# Substitutions in a nanobody designed against Caspase recruitment domain-containing protein 19

Target, Caspase recruitment domain-containing protein 19: MTDLDDYHEQLQKDAHFLCSDQRMDTELVDRLVLQLNRIYPQILSDKEAHRFRNQSVPTKVRLAELLKHLNEKGEESCHEFYRGLHIHAEDIYYSLPSRVRQRGENT

Starting nanobody, numbered sequentially along the chain: DVQLVESGGGLVQPGGSLRLSCAASESIEFILFIAWYRQGPGEQRELVAVIFLNGDKYYADSVKGRFTISRDNAKNMVYLLMSNLRPEDTAVYYCNRFSSDPWGQGTQVTVSS

The two are predicted to dock like this:
Amino acid sequence: MTDLDDYHEQLQKDAHFLCSDQRMDTELVDRLVLQLNRIYPQILSDKEAHRFRNQSVPTKVRLAELLKHLNEKGEESCHEFYRGLHIHAEDIYYSLPSRVRQRGENT
Amino acid sequence: DVQLVESGGGLVQPGGSLRLSCAASESIEFILFIAWYRQGPGEQRELVAVIFLNGDKYYADSVKGRFTISRDNAKNMVYLLMSNLRPEDTAVYYCNRFSSDPWGQGTQVTVSS
């Protein structure tokens, strides 16, 4: 059941790619933060959402801190991040190391 | 996984300088970022500085212009050069990277006259 590794582990594998990919721009990161803030139950509180949308902090730093924060929150938070990424950036989602590996195993 | 060990703390007078070191157990060449954090007495841990794989750097406003983060991939070291130190810089300083790695023991910096 390697395709079903927990989302916490998947995020650890994918973090370098996510923080390095130019397609993870300010607009996309803002969308992901808002999605995590708007779902029920909230993954990000209103205060956390304001923190991660602070434009005085470079997007790369905000993304890195967001991913670390979600990882510390636990499995559900990581899962919802992937769900949001799949919705808002399907091309990035299927390019992730965790997703390319799953495709390779199926082939 | 990579283990990070902090060192170089000590007692220093206001206006002084100190260089903290973060030693990695294995190559840091491909680590996306390594960051310094600090925690003062009774305070929450706060981000101080970040160095990314491509050499980009970030500094908290409270230390901008006084602190310099750098990395030496050949030695598997990240440094925090602290200049013009003030009593409010007194804290335990930690280095950490992304992932769920546990926090190290930190290194105490005390700025006192």
């Amino acid at each position: 059941m390697t395709d079903l590794d927990d989302y916490h582990e998947q995020l650890q594998k994918d973090a370098h790619f996510l923080c390095s990919d130019q397609r993870m721009d300010t607009e996309l990161v803002d969308r992901l933060v808002l999605q995590l803030n708007r779902i029920y139950p909230q993954i990000l509180s209103d205060k956390e959402a304001h923190r991660f949308r602070n434009q005085s902090v470079p997007t790369k730093v905000r993304l890195a801190e967001l991913l670390k924060h979600l990882n510390e929150k636990g499995e559900e938070s990581c899962h919802e991040f992937y769900r949001g990424l799949h919705i808002h950036a399907e091309d990035i989602y299927y390019s992730l190391p965790s997703r390319v590996r799953q495709r390779g195993e199926n082939t | 996984d990579v283990q990070l060990v902090e060192s170089g703390g000590g007692l220093v007078q206001p206006g002084g300088s100190l260089r903290l070191s973060c030693a990695a157990s294995e190559s840091i060449e491909f680590i996306l970022f390594i960051a310094w954090y600090r925690q003062g007495p009774g305070e929450q841990r706060e981000l101080v500085a970040v160095i990314f794989l491509n050499g980009d750097k970030y500094y908290a406003d409270s230390v901008k212009g006084r602190f310099t983060i750098s990395r030496d991939n050949a030695k598997n070291m990240v440094y925090l050069l602290m200049s013009n130190l003030r009593p409010e810089d007194t804290a335990v300083y930690y280095c950490n990277r992304f992932s769920s790695d546990p926090w190290g023991q930190g290194t105490q910096v005390t700025v006192s006259s």

All structures and binding outcomes reported here were predicted computationally, not measured.

1. The Phe52Ala change seemed to hurt predicted binding relative to the starting design, which served as the first reference. In that design, Phe52 of CDR2 lay against target Lys60 and Val61. The variant could not be placed on the target with confidence, so its contacts were unknown. A methyl group probably could not replace the nonpolar surface that the ring offered to the valine and the lysine's hydrocarbon stem.

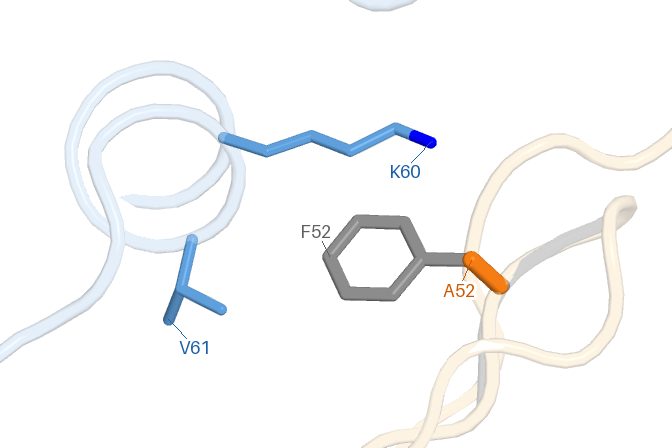
Phe52Ala laid onto the reference pose beside target Lys60 and Val61, with the old side chain in gray, the new one in orange and target residues in blue. Here and below, any dashes link polar atoms that lie close in one sampled model; only those that persist from model to model count as bonds in the text.

2. For Phe30Ser, the predicted effect on binding was neutral. This CDR1 position only grazed target His16, whether it held phenylalanine or serine. Binder Val50 gained a contact with target Val61, with no evident benefit. The ring at position 30 apparently contributed little to the interface, and the reference was unchanged.

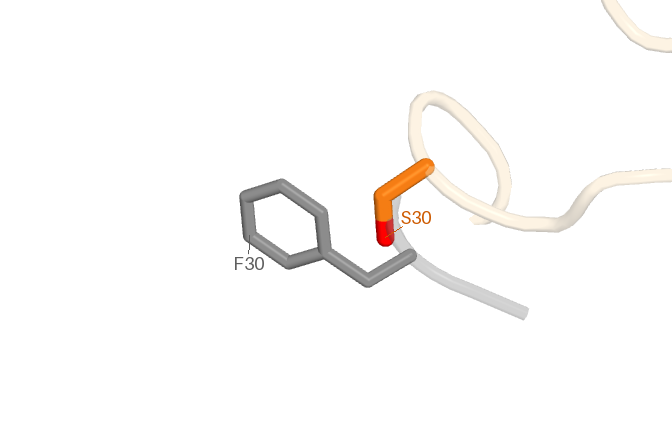
Close-up of Phe30Ser, with no target residue near enough to be drawn.

3. Asn54Asp appeared highly beneficial to predicted binding. Asn54, in CDR2, had made only marginal contact with target Lys60, whereas Asp54 formed a salt bridge with it. Binder Phe33 also gained packing against target Lys68. Aspartate is nearly the same size as asparagine but carries a negative charge, so the gain most likely came from pairing with the positive lysine without adding bulk. This variant became the reference.

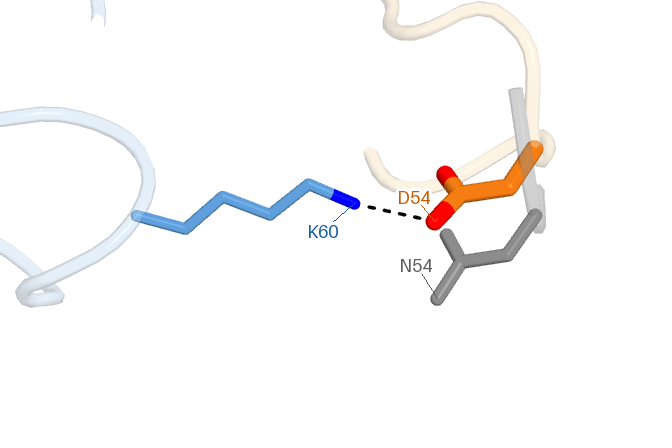
Close-up of Asn54Asp with target Lys60.

4. Tyr58Asp + Asn96Thr made the modelled binder less sticky toward the target. Tyr58, in CDR2, had covered target Val57, Pro58 and Val61, but aspartate reached only the proline. Asn96, in CDR3, had both hydrogen-bonded to and rested against target Lys68, while threonine made no lasting contact. The pose moved, and although binder Phe33 and Phe98 found new contacts, Phe33 left target Lys68 and framework Tyr37 lost its hydrogen bond and packing with target Glu65. Either a charge facing a nonpolar patch or the loss of the amide could have been responsible. Neither substitution was kept.

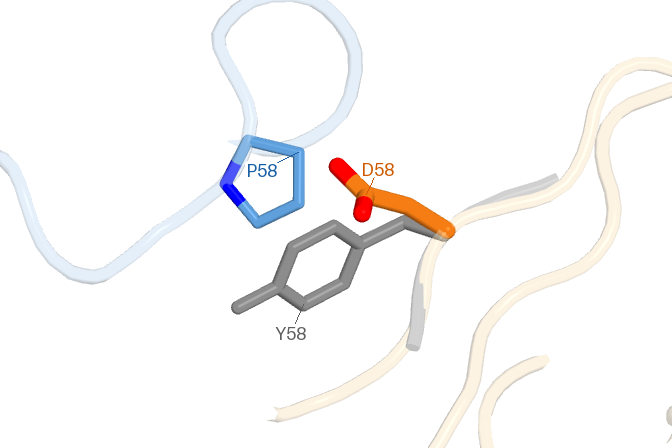
Tyr58Asp with target Pro58, showing the old binder laid onto the new pose.

5. The Phe52Tyr change seemed to hurt predicted binding severely. Phe52 contacted target Lys60, Val61 and Ala64 in the reference, and the tyrosine variant yielded no reliable pose. The only difference was a hydroxyl group, which may have lacked room or a polar partner. Together with the alanine result, this suggested a site suited to a large, wholly nonpolar side chain. Phe52 was retained.

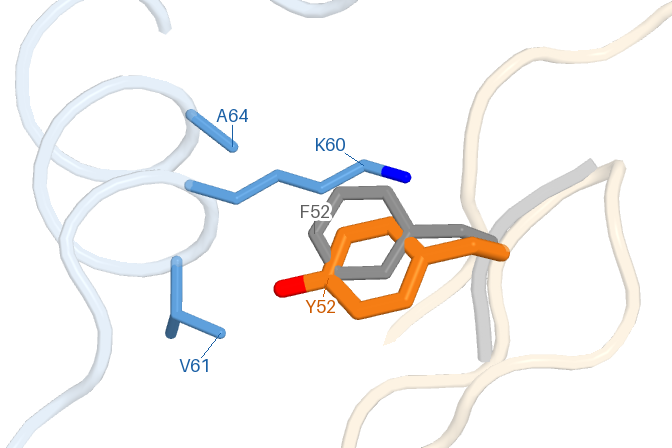
Phe52Tyr laid onto the reference pose, with target Lys60, Val61 and Ala64.

6. For Phe33Tyr, the predicted effect on binding was unfavorable. Phe33, in CDR1, had bridged target Ala64 and Lys68, whereas tyrosine lay against Val61 and Ala64 in an altered pose. Binder Tyr37 and Leu47 both lost hold of target Glu65, including the Tyr37 hydrogen bond. New contacts from binder Leu47, Val50 and Phe98 did not compensate. Accommodating the hydroxyl may have displaced the binder from a better fit, and the reference was unchanged.

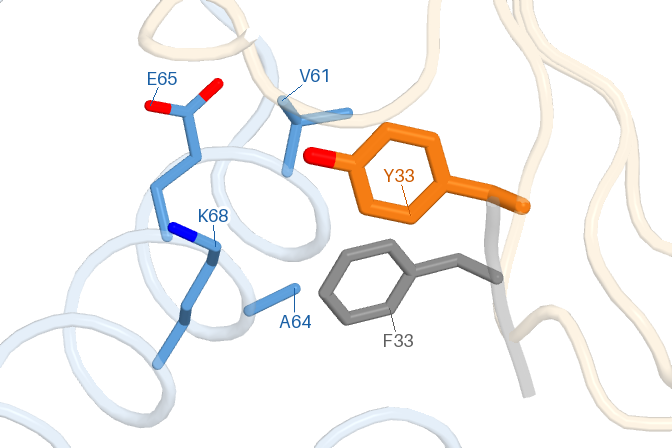
Close-up of Phe33Tyr with target Val61, Ala64, Glu65 and Lys68.

7. Leu32Gly appeared detrimental to predicted binding. Leu32, in CDR1, had covered target Ala15, His16 and Cys19, while glycine only brushed His16. Binder Leu53 gained a contact with that histidine, but the variant still fell short. Removing the side chain probably exposed a largely nonpolar patch and may also have loosened the loop. Leu32 was retained.

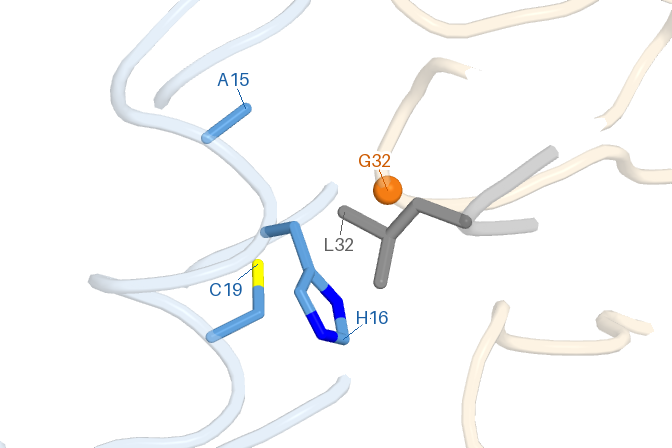
Close-up of Leu32Gly with target Ala15, His16 and Cys19.

8. Ser100Ala left the modelled binder about as sticky toward the target as before. Both serine and alanine at this CDR3 position made only slight contact with target Gln12 and Asn71. The serine hydroxyl therefore seemed dispensable in this reference, and the substitution was not carried forward.

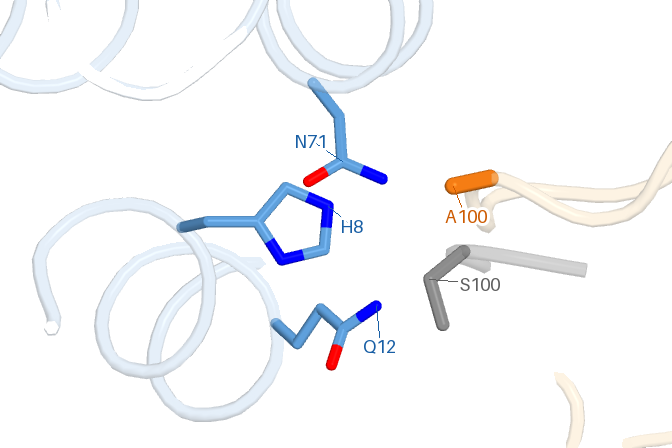
Close-up of Ser100Ala with target His8, Gln12 and Asn71.

9. The Ile31Asp + Ser99Thr change seemed to help predicted binding. Position 31, in CDR1, had no persistent target contact before or after. In CDR3, Ser99 had formed a backbone hydrogen bond with target Asn71, whereas Thr99 only skimmed target Gln12 and Lys68. Binder Phe98 also lost its packing against target Asn71. These contacts did not explain the improvement, and neither substitution could be credited individually. The variant became the reference, carrying both alongside Asp54.

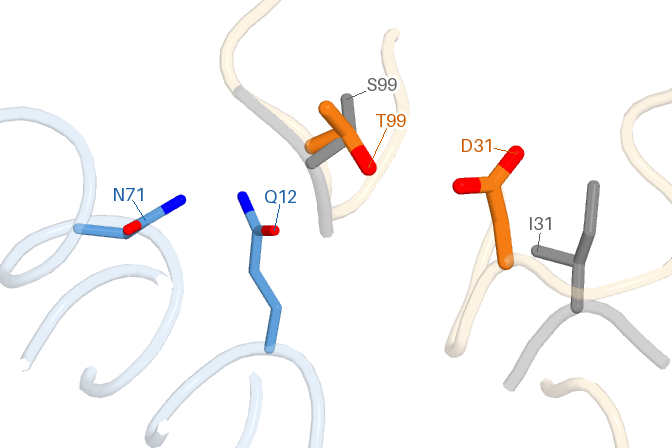
Close-up of Ile31Asp + Ser99Thr with target Gln12 and Asn71.

10. For Phe98Asn, the predicted effect on binding was strongly unfavorable. Phe98, in CDR3, had nestled among target Gln12, Ala15, Leu67 and Lys68, and asparagine kept no stable contact with the target. The binder shifted, losing contacts from its Leu32 to target His16, Phe33 to Lys68 and Phe52 to Ala64, while gaining one from Val50 to Val61. The ring probably anchored the binder between two helical stretches of the target, a role that a small polar amide could not fill. Phe98 was retained.

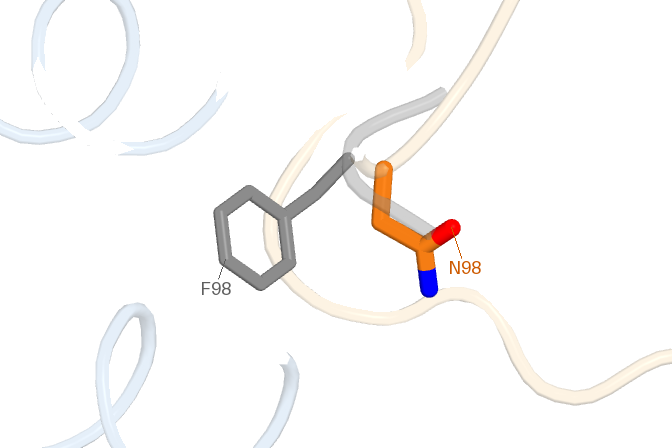
Phe98Asn with the old binder laid onto the new pose and no target residue near enough to be drawn.

11. Phe33Asn appeared highly detrimental to predicted binding. The packing against target Ala64 and Lys68 disappeared, and asparagine made only glancing contact with target His16 and Cys19. In the displaced pose, binder Phe98 reached target Ala64, but binder Leu32, Tyr37 and Phe52 lost packing against target Ala15, Glu65 and Ala64, respectively. As with tyrosine, a more polar residue at position 33 seemed to unsettle neighboring contacts, here with the ring missing as well. The reference was unchanged.

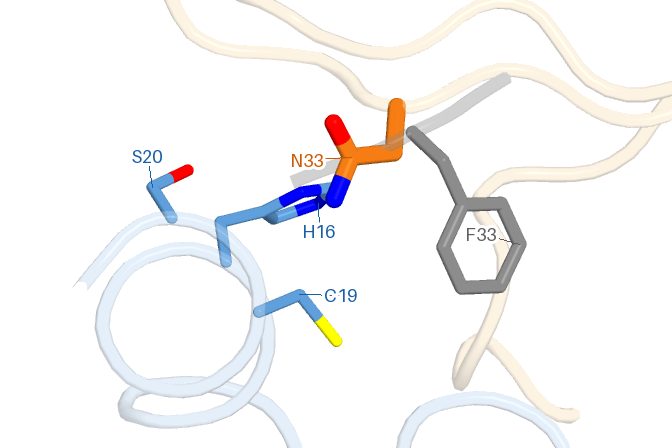
Phe33Asn with target His16, Cys19 and Ser20, showing the old binder laid onto the new pose.

12. Arg97Tyr made the modelled binder no more or less sticky toward the target. This CDR3 residue hydrogen-bonded to target Lys68 through its backbone, and the bond persisted with tyrosine. A main-chain interaction would explain why a charged side chain could be exchanged for an aromatic one with so little consequence. Arg97 remained in the reference.

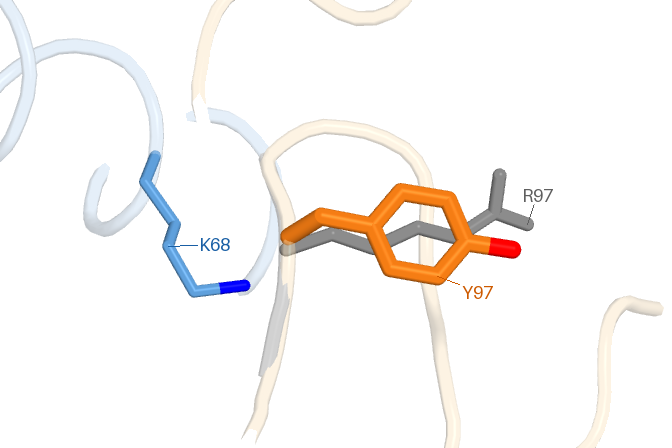
Close-up of Arg97Tyr with target Lys68.

13. The Asn96Trp change seemed to hurt predicted binding substantially. Tryptophan still lay against target Lys68 but lacked the hydrogen bond that asparagine had made to it. The neighboring backbone bond from binder Arg97 to the same lysine was also lost, as was the contact between binder Leu32 and target Ala15. The bulky indole probably disrupted the polar arrangement around the lysine. The earlier variant containing Thr96 had also lost the Asn96 hydrogen bond, consistent with a preference for the amide. Asn96 was retained.

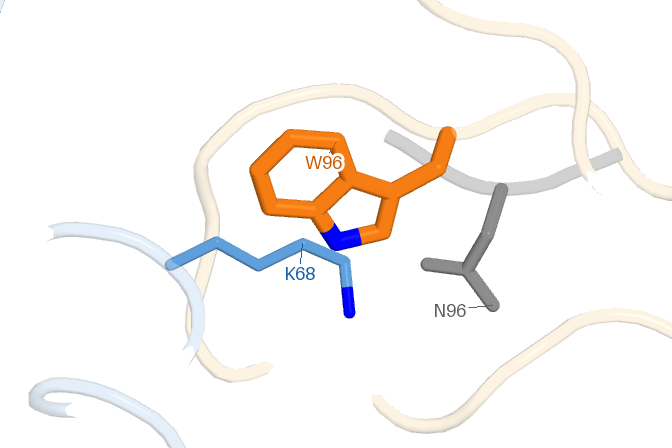
Close-up of Asn96Trp with target Lys68.

14. For Ser100Pro, the predicted effect on binding was favorable. In the current reference, Ser100 hydrogen-bonded to target Asn71. Proline gave up that bond and instead packed against target Asn71 and Glu72. Since alanine had been neutral in an earlier background, the gain probably reflected the added contact surface of the proline ring, or its stiffening of CDR3, more than removal of the hydroxyl. This variant became the reference.

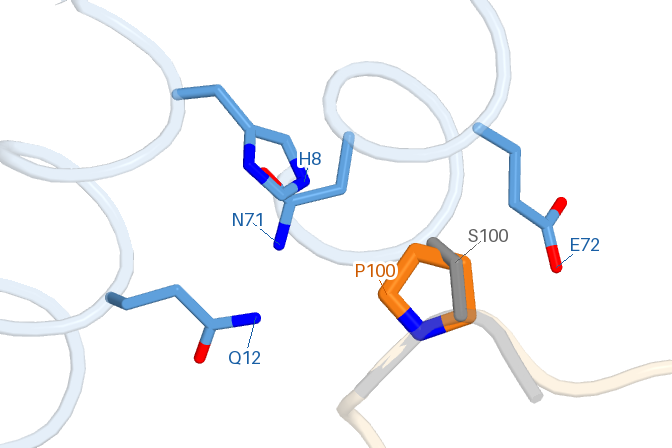
Close-up of Ser100Pro with target His8, Gln12, Asn71 and Glu72.

15. Phe33Ile appeared highly detrimental to predicted binding. Isoleucine contacted target Cys19 instead of Ala64 and Lys68, and binder Leu32 lost its own contact with that cysteine. Binder Tyr37, Phe98 and Pro100 picked up target Lys68, Ala64 and Gln12, respectively, without offsetting the loss. Hydrophobicity alone was evidently insufficient. Tyrosine, asparagine and isoleucine had all lost the Lys68 contact, suggesting that the site favored the shape and reach of an unsubstituted phenyl ring. Phe33 was retained.

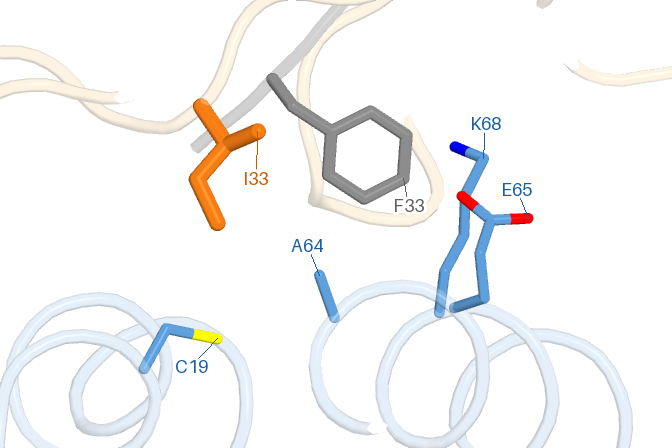
Close-up of Phe33Ile with target Cys19, Ala64, Glu65 and Lys68.

16. Ile34Met + Phe98Trp made the modelled binder much less sticky toward the target. Neither residue at CDR1 position 34 maintained a target contact. Trp98 kept the contacts of phenylalanine, added packing against target Ala64 and a hydrogen bond to its backbone, and bonded to target Lys68 through its own backbone. However, binder Phe33 lost its packing against target Lys68, and binder Tyr37 its packing against target Glu65. The larger ring may have crowded its neighbors, or methionine may have disturbed the nanobody's internal packing. The two effects could not be separated, and neither substitution was kept.

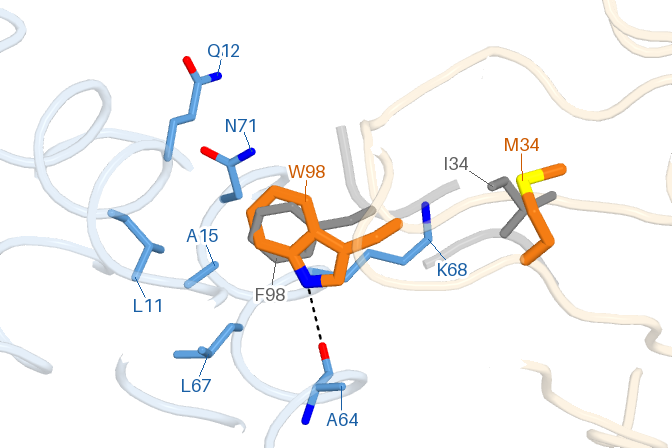
Close-up of Ile34Met + Phe98Trp with target residues including Gln12, Ala15, Ala64, Leu67 and Lys68.

The best design overall was variant 14, which carried Ile31Asp + Asn54Asp + Ser99Thr + Ser100Pro. Its interface was modelled with confidence, and it was predicted to bind far better than the starting nanobody.

Final sequence: DVQLVESGGGLVQPGGSLRLSCAASESIEFDLFIAWYRQGPGEQRELVAVIFLDGDKYYADSVKGRFTISRDNAKNMVYLLMSNLRPEDTAVYYCNRFTPDPWGQGTQVTVSS

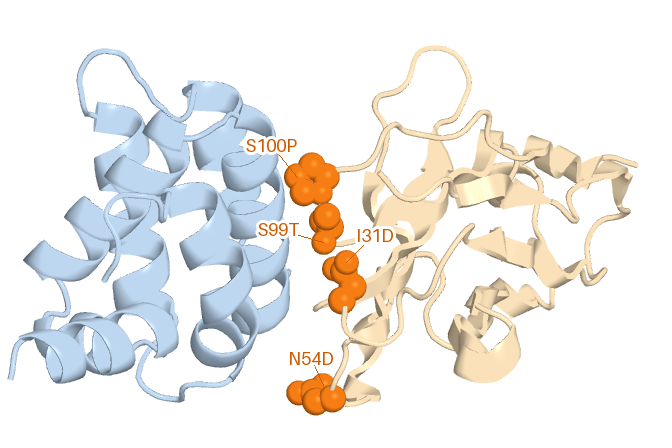
The whole final complex, with the target in pale blue, the binder in pale orange and the side chains that differ from the start as orange spheres.

Overall, the predictions favored closely fitting nonpolar side chains on this mostly helical surface. Phenylalanine was preferred at binder position 33 against target Ala64 and Lys68, at 52 against Lys60, Val61 and Ala64, and at 98 against Gln12, Ala15, Leu67 and Lys68. Binder Leu32 covered target Ala15, His16 and Cys19, binder Tyr58 covered target Pro58 and Val61, and proline at binder position 100 suited target Asn71 and Glu72.

The favored polar contacts centered on three charged target residues. Lys60 was best matched by negative charge, forming salt bridges with binder Asp54 and Asp56 in the final model. Lys68 hydrogen-bonded to the compact amide of binder Asn96 and to the backbone at position 97. Glu65 was held by framework Tyr37 and Leu47 of the binder. Binder positions 30 and 97 tolerated the side-chain changes tested.

The predictions argued against shrinking the side chains at binder positions 32, 33, 52 or 98, adding a hydroxyl to Phe33 or Phe52, or placing a bulky ring at 96. New contacts were generally not favored when they came at the expense of the existing ones with target Glu65 and Lys68.